Mutating a minibinder against a Hymenobacter STAS/SEC14 protein

The target is a STAS/SEC14 domain-containing protein from Hymenobacter.

Target sequence: MYATATLTLDYRADLALLMARWLAEPSARAQHEAEYTTLLQYGQQHHTSRWLLDVRRRPQPCPLMAAWIVQEWLPQVVAALAPQRLRLAYLISPARGEAVQQDTALHATVQTATQPTQPYDLMVFGDEGLAMRWLLA

Starting binder: HNNNNAAAAEEEVEEEMLEELERLLRMRRRVYEEYRRGGGGIDEEEFRRRMQELHERMQAIIEEYQRRRRARQ

The predicted pose of the binder on its target:
């Protein structure tokens, strides 16, 4: 288990499942990127391809960070996990869901990341039980 | 007693939706594996078409399941 004031990482060895839960918004973009770098290293360390990213306590998505995640970070995760195929579930709050729907750039970024032709499977959920069923199927 | 029966019926519908989602995931895995294997079974255009169809069906189940859960709160 890895824990800071803003992020917890837990690996469920019985399920081969990585659980990342944000407890608060990062204070700066650099912290946010460092948290994603740590997440990649943690997933690589445990050799796991099934990741839950719980951002329910982060109602305000950042369009530039979202673009970085899709354009830079996800390709790095794919390379680090090859030949395993990443299956990643984002767990969001209703407020975050509305923010994504109301921002054209965020909406487009999410639509791109969820395309089934990506070298990974990424989906967004509002219900933790459903996300878990999808991850472990 | 009637409330218990209605709740149990709703839980059964939700479980059927989750079972269908799992079935669609197995179908998607099969399509992906067939494409990766090559050998003329599925070309890239057919792969994209089948994967998009499965994606849309899964997304519809996810949205409806979550809508039902919100309606019960």
């Amino acid at each position: 288990m890895y824990a800071t004031a803003t992020l917890t990482l837990d690996y469920r060895a019985d399920l081969a499942l990585l659980m990342a839960r944000w407890l608060a918004e990062p204070s700066a973009r650099a912290q946010h990127e460092a948290e994603y770098t740590t997440l990649l290293q943690y997933g690589q360390q445990h050799h796991t391809s099934r990741w839950l990213l719980d951002v329910r306590r982060r109602p305000q998505p950042c369009p530039l960070m979202a673009a970085w995640i899709v354009q830079e970070w996800l390709p790095q995760v794919v390379a680090a996990l090859a030949p395993q195929r990443l299956r990643l579930a984002y767990l969001i709050s209703p407020a975050r869901g509305e923010a994504v729907q109301q921002d054209t750039a965020l909406h487009a970024t999410v639509q791109t990341a969820t395309q089934p032709t990506q070298p990974y499977d990424l989906m967004v959920f509002g219900d933790e039980g459903l996300a878990m069923r999808w991850l472990l199927a | 007693h009637n409330n218990n029966n209605a709740a149990a019926a709703e839980e059964e519908v939700e479980e059927e939706m989750l079972e269908e989602l799992e079935r669609l995931l197995r179908m998607r895995r099969r399509v992906y594996e067939e494409y990766r294997r090559g050998g003329g079974g599925i070309d890239e255009e057919e792969f994209r078409r089948r994967m998009q169809e499965l994606h849309e069906r899964m997304q519809a189940i996810i949205e409806e399941y979550q809508r039902r859960r919100r309606a019960r709160q």

All structures and outcomes here come from computational predictions of the complex, not from measurement.

1. The first candidate, Arg48Tyr with Gln52Lys in the binder's second helix, ranks far below its parent, the starting design. In the parent, Arg48 rests against the target's Thr117, and Gln52 grazes the target's Gln115 and Pro116. The mutant cannot be placed reliably on the target, so there are no new contacts to read, and either mutation could be responsible.

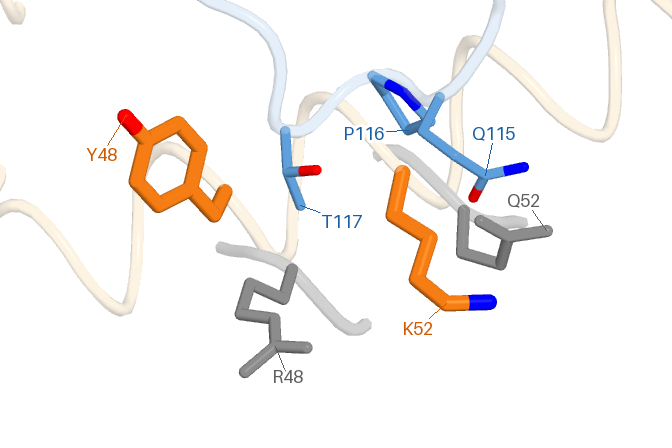
Arg48Tyr and Gln52Lys, with old side chains in gray, new ones in orange, and the target's Gln115, Pro116 and Thr117 in blue. The close-ups each come from a single predicted structure, whose polar contacts are dashed; only those that persist from model to model count as bonds in the text.

2. Leu21Lys with Gln66Glu also ranks far worse. Leu21, in the first helix, lightly touches the target's Leu130, while Gln66, in the second, lies against that leucine and hydrogen-bonds to the target backbone at Gly126 and Asp127. Both mutations bring charge near a hydrophobic residue, but without a dependable model of the complex their effects cannot be separated.

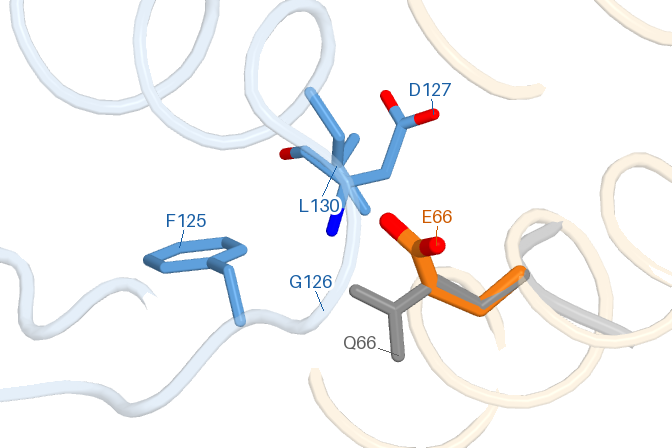
Gln66Glu, laid onto the parent's pose, beside the target's Phe125, Gly126, Asp127 and Leu130.

3. Leu25Met and Ile62Phe together make a poorer predicted binder. The parent's Leu25 meets the target's Trp134 and Ala137, and its Ile62 sits on the target's Met123, Phe125 and Leu130. Both replacements remain hydrophobic, which suggests that shape matters on this surface, although the mutant's placement is too uncertain to show a misfit.

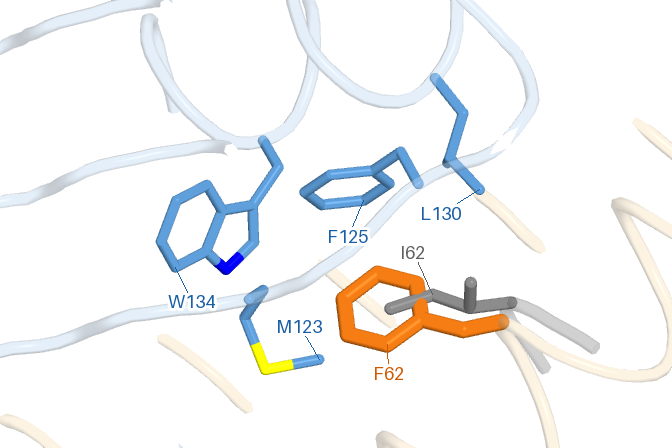
Ile62Phe with the target's Met123, Phe125, Leu130 and Trp134.

4. With Glu22Gly and Gln66Asn, the candidate scores far below the parent. Glycine removes the salt bridge from Glu22 to the target's Arg133 and tends to destabilize helices. Asparagine keeps the amide at position 66 but has less reach toward the target backbone. Either could hurt, and the prediction settles on no clear binding mode.

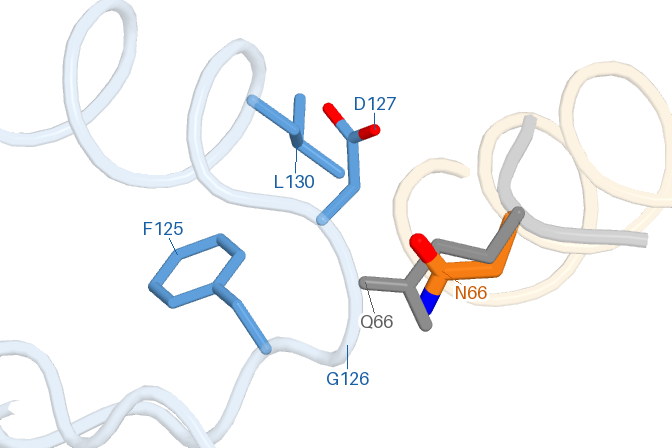
Gln66Asn beside the target's Phe125, Gly126, Asp127 and Leu130.

5. Glu22Tyr with Tyr32Ser is predicted to bind far more weakly. Position 22 again loses the charge that pairs with the target's Arg133, and position 32 loses the ring that lies against the target's Arg85. No trustworthy pose emerges. Two large drops involving Glu22 hint that its salt bridge matters, though neither candidate isolates it.

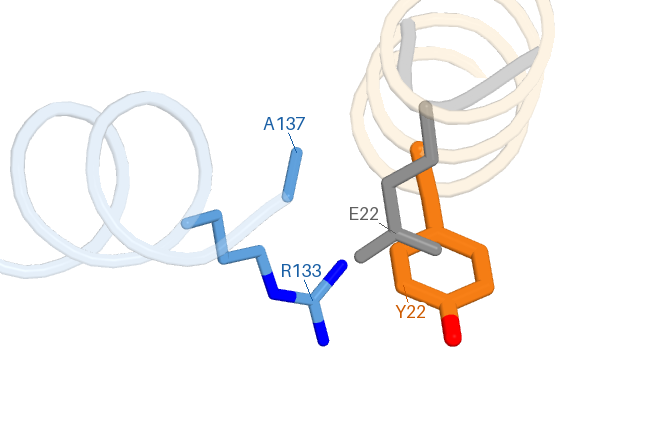
Glu22Tyr with the target's Arg133 and Ala137.

6. Tyr32Arg with Gln66Glu ranks far better, and both mutations pass into the new parent. Arg32 still lies against the target's Arg85, despite their like charges, and adds a salt bridge to the target's Asp121. Glu66 keeps the backbone hydrogen bonds and fits more broadly against the target's Phe125, Gly126, Asp127 and Leu130. These gains apparently outweigh the lost contacts from Leu25 to the target's Ala137 and from Ile62 to its Met123. Since Gln66Glu is accommodated here, Leu21Lys becomes the likelier culprit in candidate 2.

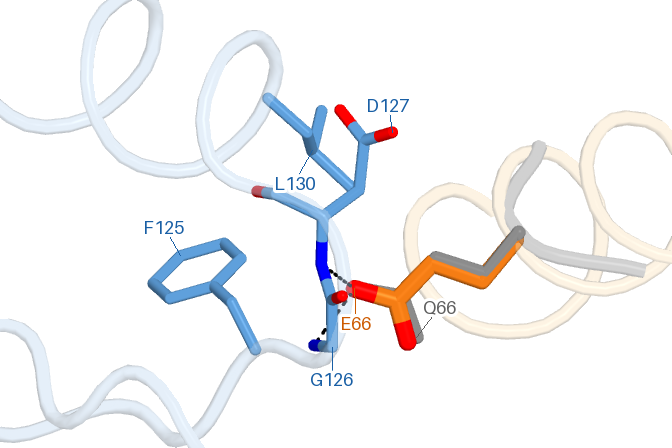
Gln66Glu with the target's Phe125, Gly126, Asp127 and Leu130.

7. Arg28His with Arg48Glu ranks lower than the new parent. Arg28, in the first helix, forms a salt bridge with the target's Asp121, whereas histidine only brushes that aspartate. Glu48 keeps the contact with the target's Thr117. The lost bridge is the more plausible cost, even though the mutation also removes a positive charge from beside the target's Arg87.

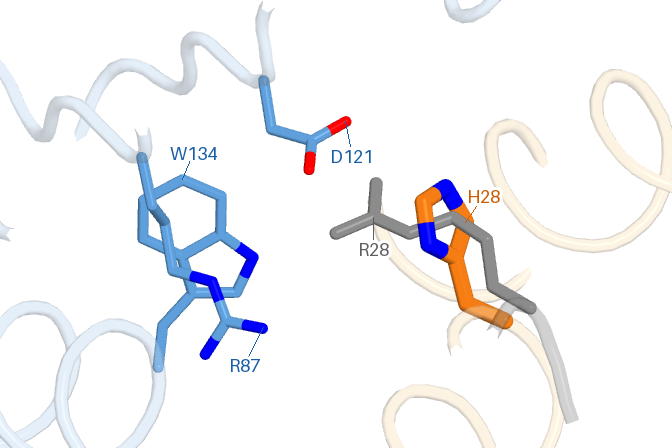
Arg28His with the target's Arg87, Asp121 and Trp134.

8. The pair Arg28Phe and Glu66Asp scores below the parent. Phe28 gives up the salt bridge and leans on the target's Pro116. Asp66 holds the backbone hydrogen bonds, but the shorter side chain no longer lies against the target's Phe125, Asp127 or Leu130. Elsewhere, Leu21 shifts from the target's Trp134 to its Leu130. New contacts, including a hydrogen bond from Arg29 to the target backbone at Ala137, seem insufficient to compensate.

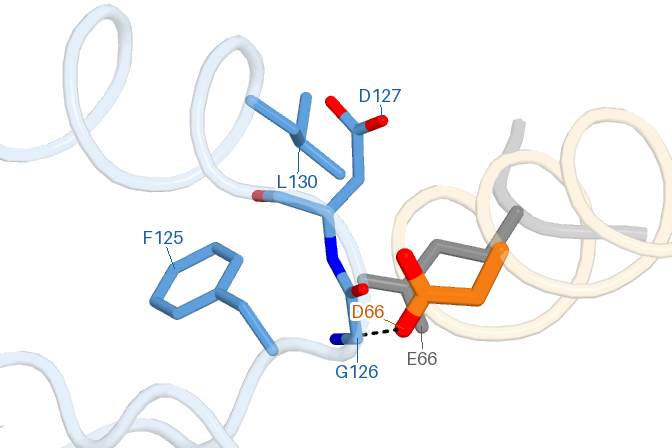
Glu66Asp beside the target's Phe125, Gly126, Asp127 and Leu130.

9. Leu21Thr with Glu66Val is a far poorer predicted binder. Threonine offers less hydrophobic surface than Leu21 presents to the target's Trp134, and a valine side chain cannot make Glu66's hydrogen bonds. Both are also beta-branched, which helices tend to disfavor. These are chemical inferences only, as the modelled complex is unreliable.

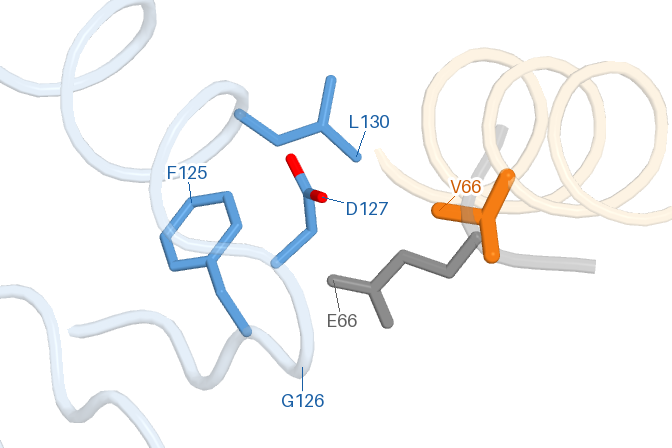
Glu66Val with the target's Phe125, Gly126, Asp127 and Leu130.

10. Glu10Val and Gln59Val leave the ranking about where it is, and the parent stays. Position 10, early in the first helix, has no consistent contact with the target in either form. In the second helix, Val59 skims the target's Met123 much as glutamine does, so the interface hardly changes.

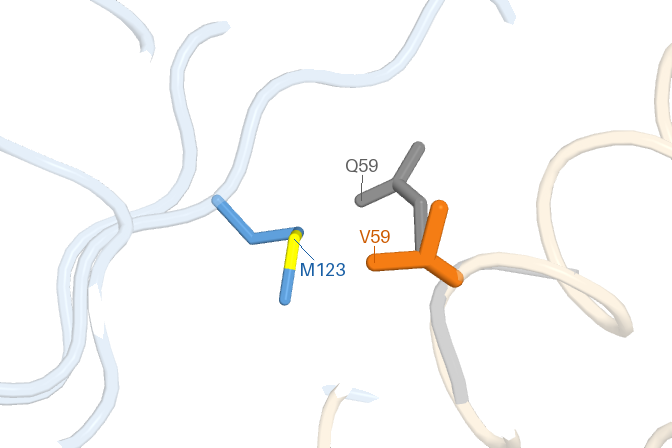
Gln59Val beside the target's Met123.

11. Arg28Lys with Tyr65Arg ranks far worse. Lys28 preserves the bridge to the target's Asp121, and Arg65 stays against the target's Leu130 while adding a bridge to its Asp127. Next door, however, the binder's Glu66 loses its hydrogen bonds to the target backbone and its contact with the target's Phe125. Arg65 may be displacing Glu66, at a cost that the new bridge and some added hydrophobic contacts do not repay, though Lys28 could share the blame.

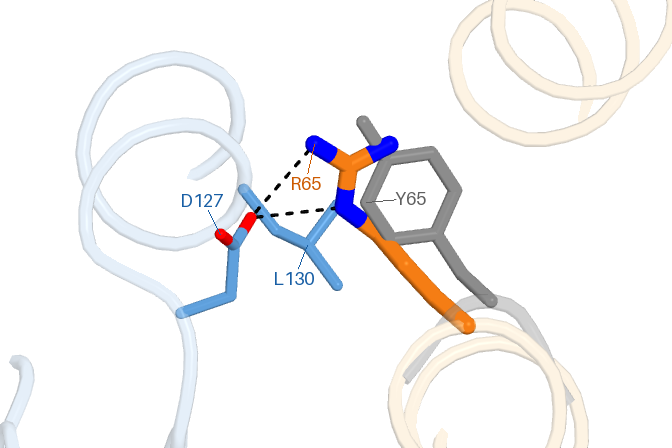
Tyr65Arg with the target's Asp127 and Leu130.

12. Glu15Asp with Gln59Met scores about level with the parent and is not kept. The shorter Asp15 loses the salt bridge to the target's Arg133, while Met59 settles onto the target's Met123 and Ile62 regains its contact there. Loss and gain may cancel, or neither may count for much.

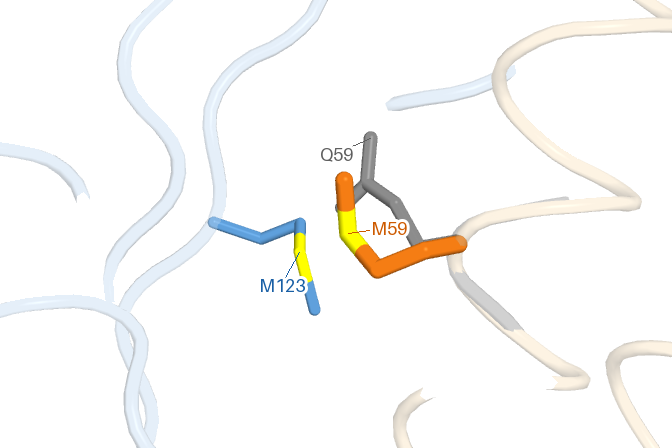
Gln59Met beside the target's Met123.

13. Ala7Glu with Glu66Gln ranks about the same, leaving the parent in place. Position 7 makes no lasting contact before or after. Gln66, the starting residue, hydrogen-bonds to the target's Gly126 and Asp127 just as glutamate does. The charge at 66 therefore looks dispensable, which points to Tyr32Arg as the main source of the gain in candidate 6.

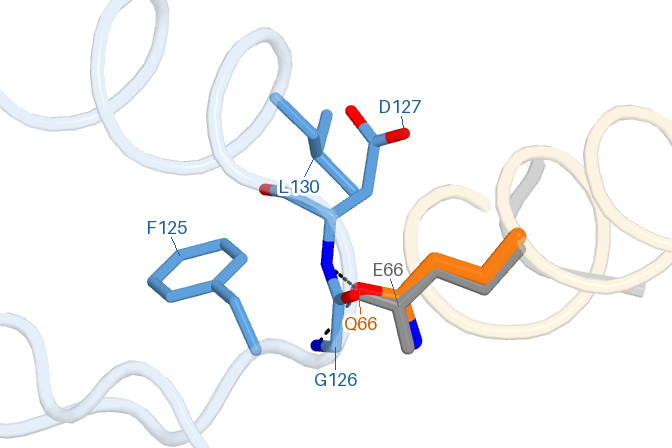
Glu66Gln with the target's Phe125, Gly126, Asp127 and Leu130.

14. Combining His55Leu and Arg69Phe, both in the second helix, gives much weaker predicted binding. His55 lies against the target's Thr114 and Pro116, and leucine leaves them for the target's Met123. Phe69 replaces a salt bridge to the target's Asp127 with a glancing touch. Hydrophobic side chains seem a poor trade at one or both of these partly polar sites.

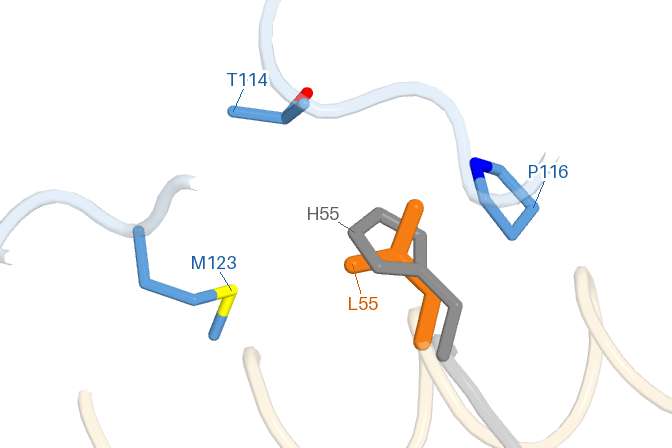
His55Leu with the target's Thr114, Pro116 and Met123.

15. Leu25Ala with Met51Ile scores on a par with the parent and is not carried forward. Ala25 only just reaches the target's Trp134, while Ile51 keeps methionine's contact with the target's Pro116. The binder's Leu18 and Leu21 pick up the target's Leu130, and Glu22 meets its Ala137, so the first helix may resettle enough to offset the smaller side chain.

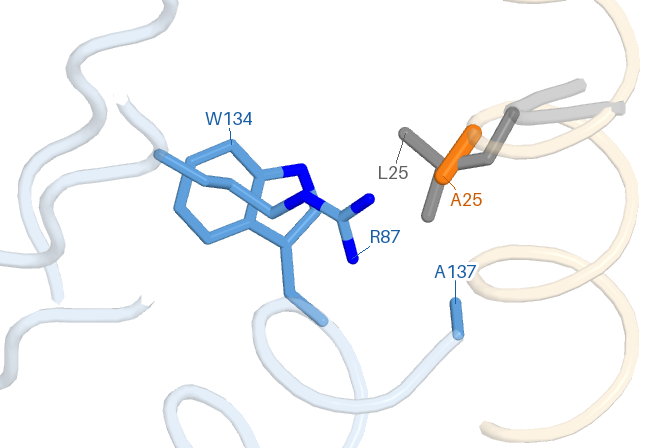
Leu25Ala with the target's Arg87, Trp134 and Ala137.

16. Met51Ile with Gln59Val ranks higher and becomes the parent. Ile51 still rests on the target's Pro116, and Val59 still only skims its Met123. Elsewhere, Glu22 and Leu25 gain contact with the target's Ala137, while His55 leaves its Thr114 and Glu66 lies less closely against its Asp127. These small shifts do not clearly explain the gain. Each mutation has already appeared with another partner to no net effect, so neither can take the credit alone.

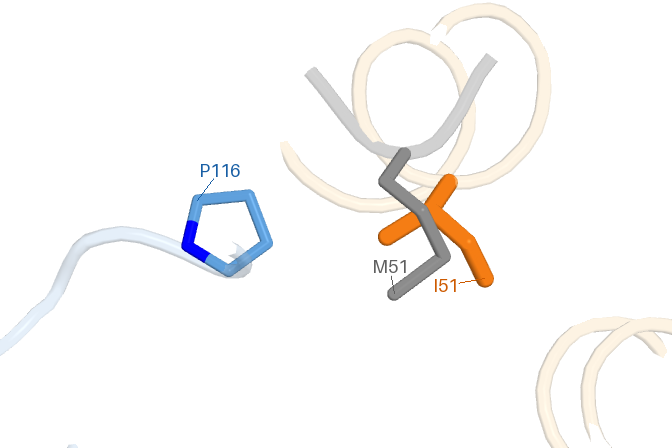
Met51Ile beside the target's Pro116.

17. Met27Gln with Arg48Glu makes no real difference to the ranking, and the parent is retained. Position 27 does not engage the target in either form. Arg48 by now only grazes the target's Thr117, and Glu48 loses even that. This tolerance supports reading the drop in candidate 7 as an effect of Arg28His.

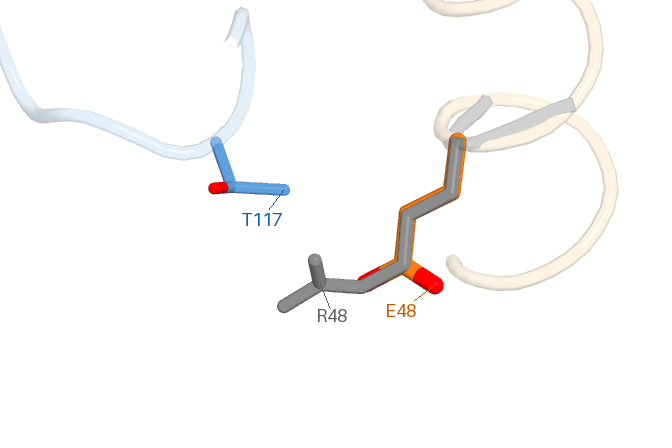
Arg48Glu beside the target's Thr117.

18. Gln52His with Glu56Arg ranks alongside the parent and is not adopted. His52 turns a light touch on the target's Pro116 into a fuller contact, while position 56 finds no steady partner with either charge. Extra contact at this edge of the interface appears to add little.

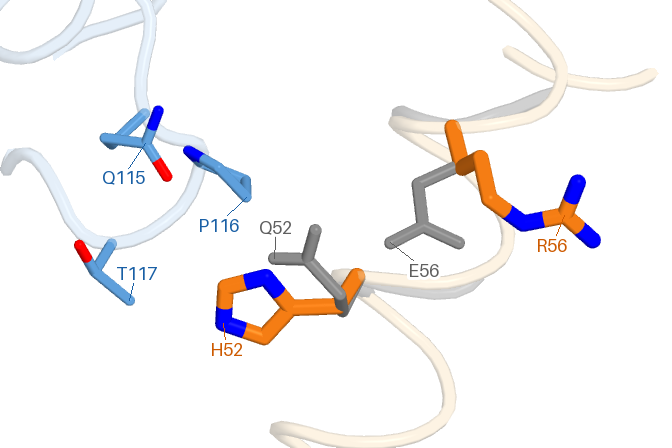
Gln52His and Glu56Arg with the target's Gln115, Pro116 and Thr117.

The best design overall is candidate 16, which carries Tyr32Arg, Met51Ile, Gln59Val and Gln66Glu. It ranks far above the starting design, and its interface is predicted with confidence.

Final binder: HNNNNAAAAEEEVEEEMLEELERLLRMRRRVREEYRRGGGGIDEEEFRRRIQELHERMVAIIEEYERRRRARQ

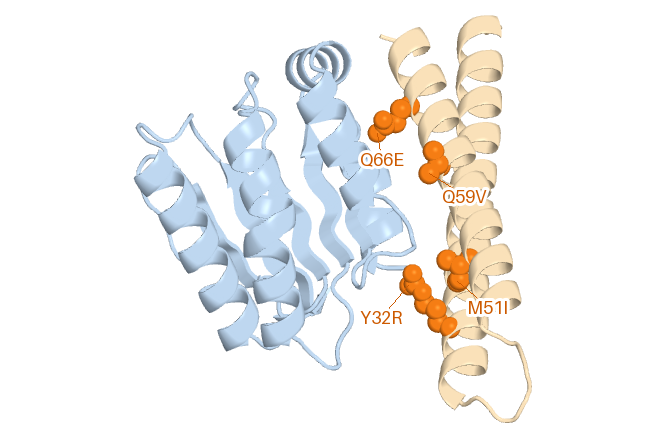
The whole final complex, with the target in pale blue, the binder in pale orange, and side chains that differ from the start as orange spheres.

Against this target, the predictions favor a hydrophobic center flanked by polar anchors. In the center, the binder's Leu21 and Leu25 cover the target's Trp134, Ile62 meets its Phe125 and Leu130, and Tyr65 also rests on that leucine. Aliphatic side chains seem to suit positions 21, 25 and 62, with alanine tolerated at 25 alongside Ile51. Nearby, Ile51 and His55 lie against the target's Pro116, and Ile51 is favored in combination with Val59.

The first helix supplies most of the salt bridges. Arginines at 28 and 32 pair with the target's Asp121 despite its neighboring Arg85 and Arg87, and Arg32 is the best-supported improvement. Glutamates at 15 and 22 pair with the target's Arg133, with Glu22 looking the harder to spare. On the second helix, the predictions favor glutamate or glutamine at 66, long enough to hydrogen-bond to the target backbone at Gly126 and Asp127 while touching its Leu130, and arginine at 69 to bridge to the target's Asp127.

Because the mutations come in pairs, the things to avoid remain inferences. The predictions disfavor polar residues at 21, loss of the acid at 22 or the positive charge at 28, and shorter side chains at 66. They also argue against methionine at 25 combined with phenylalanine at 62, hydrophobic replacements at 55 and 69 together, and a new salt bridge from 65 that comes at the expense of the hydrogen bonds from 66.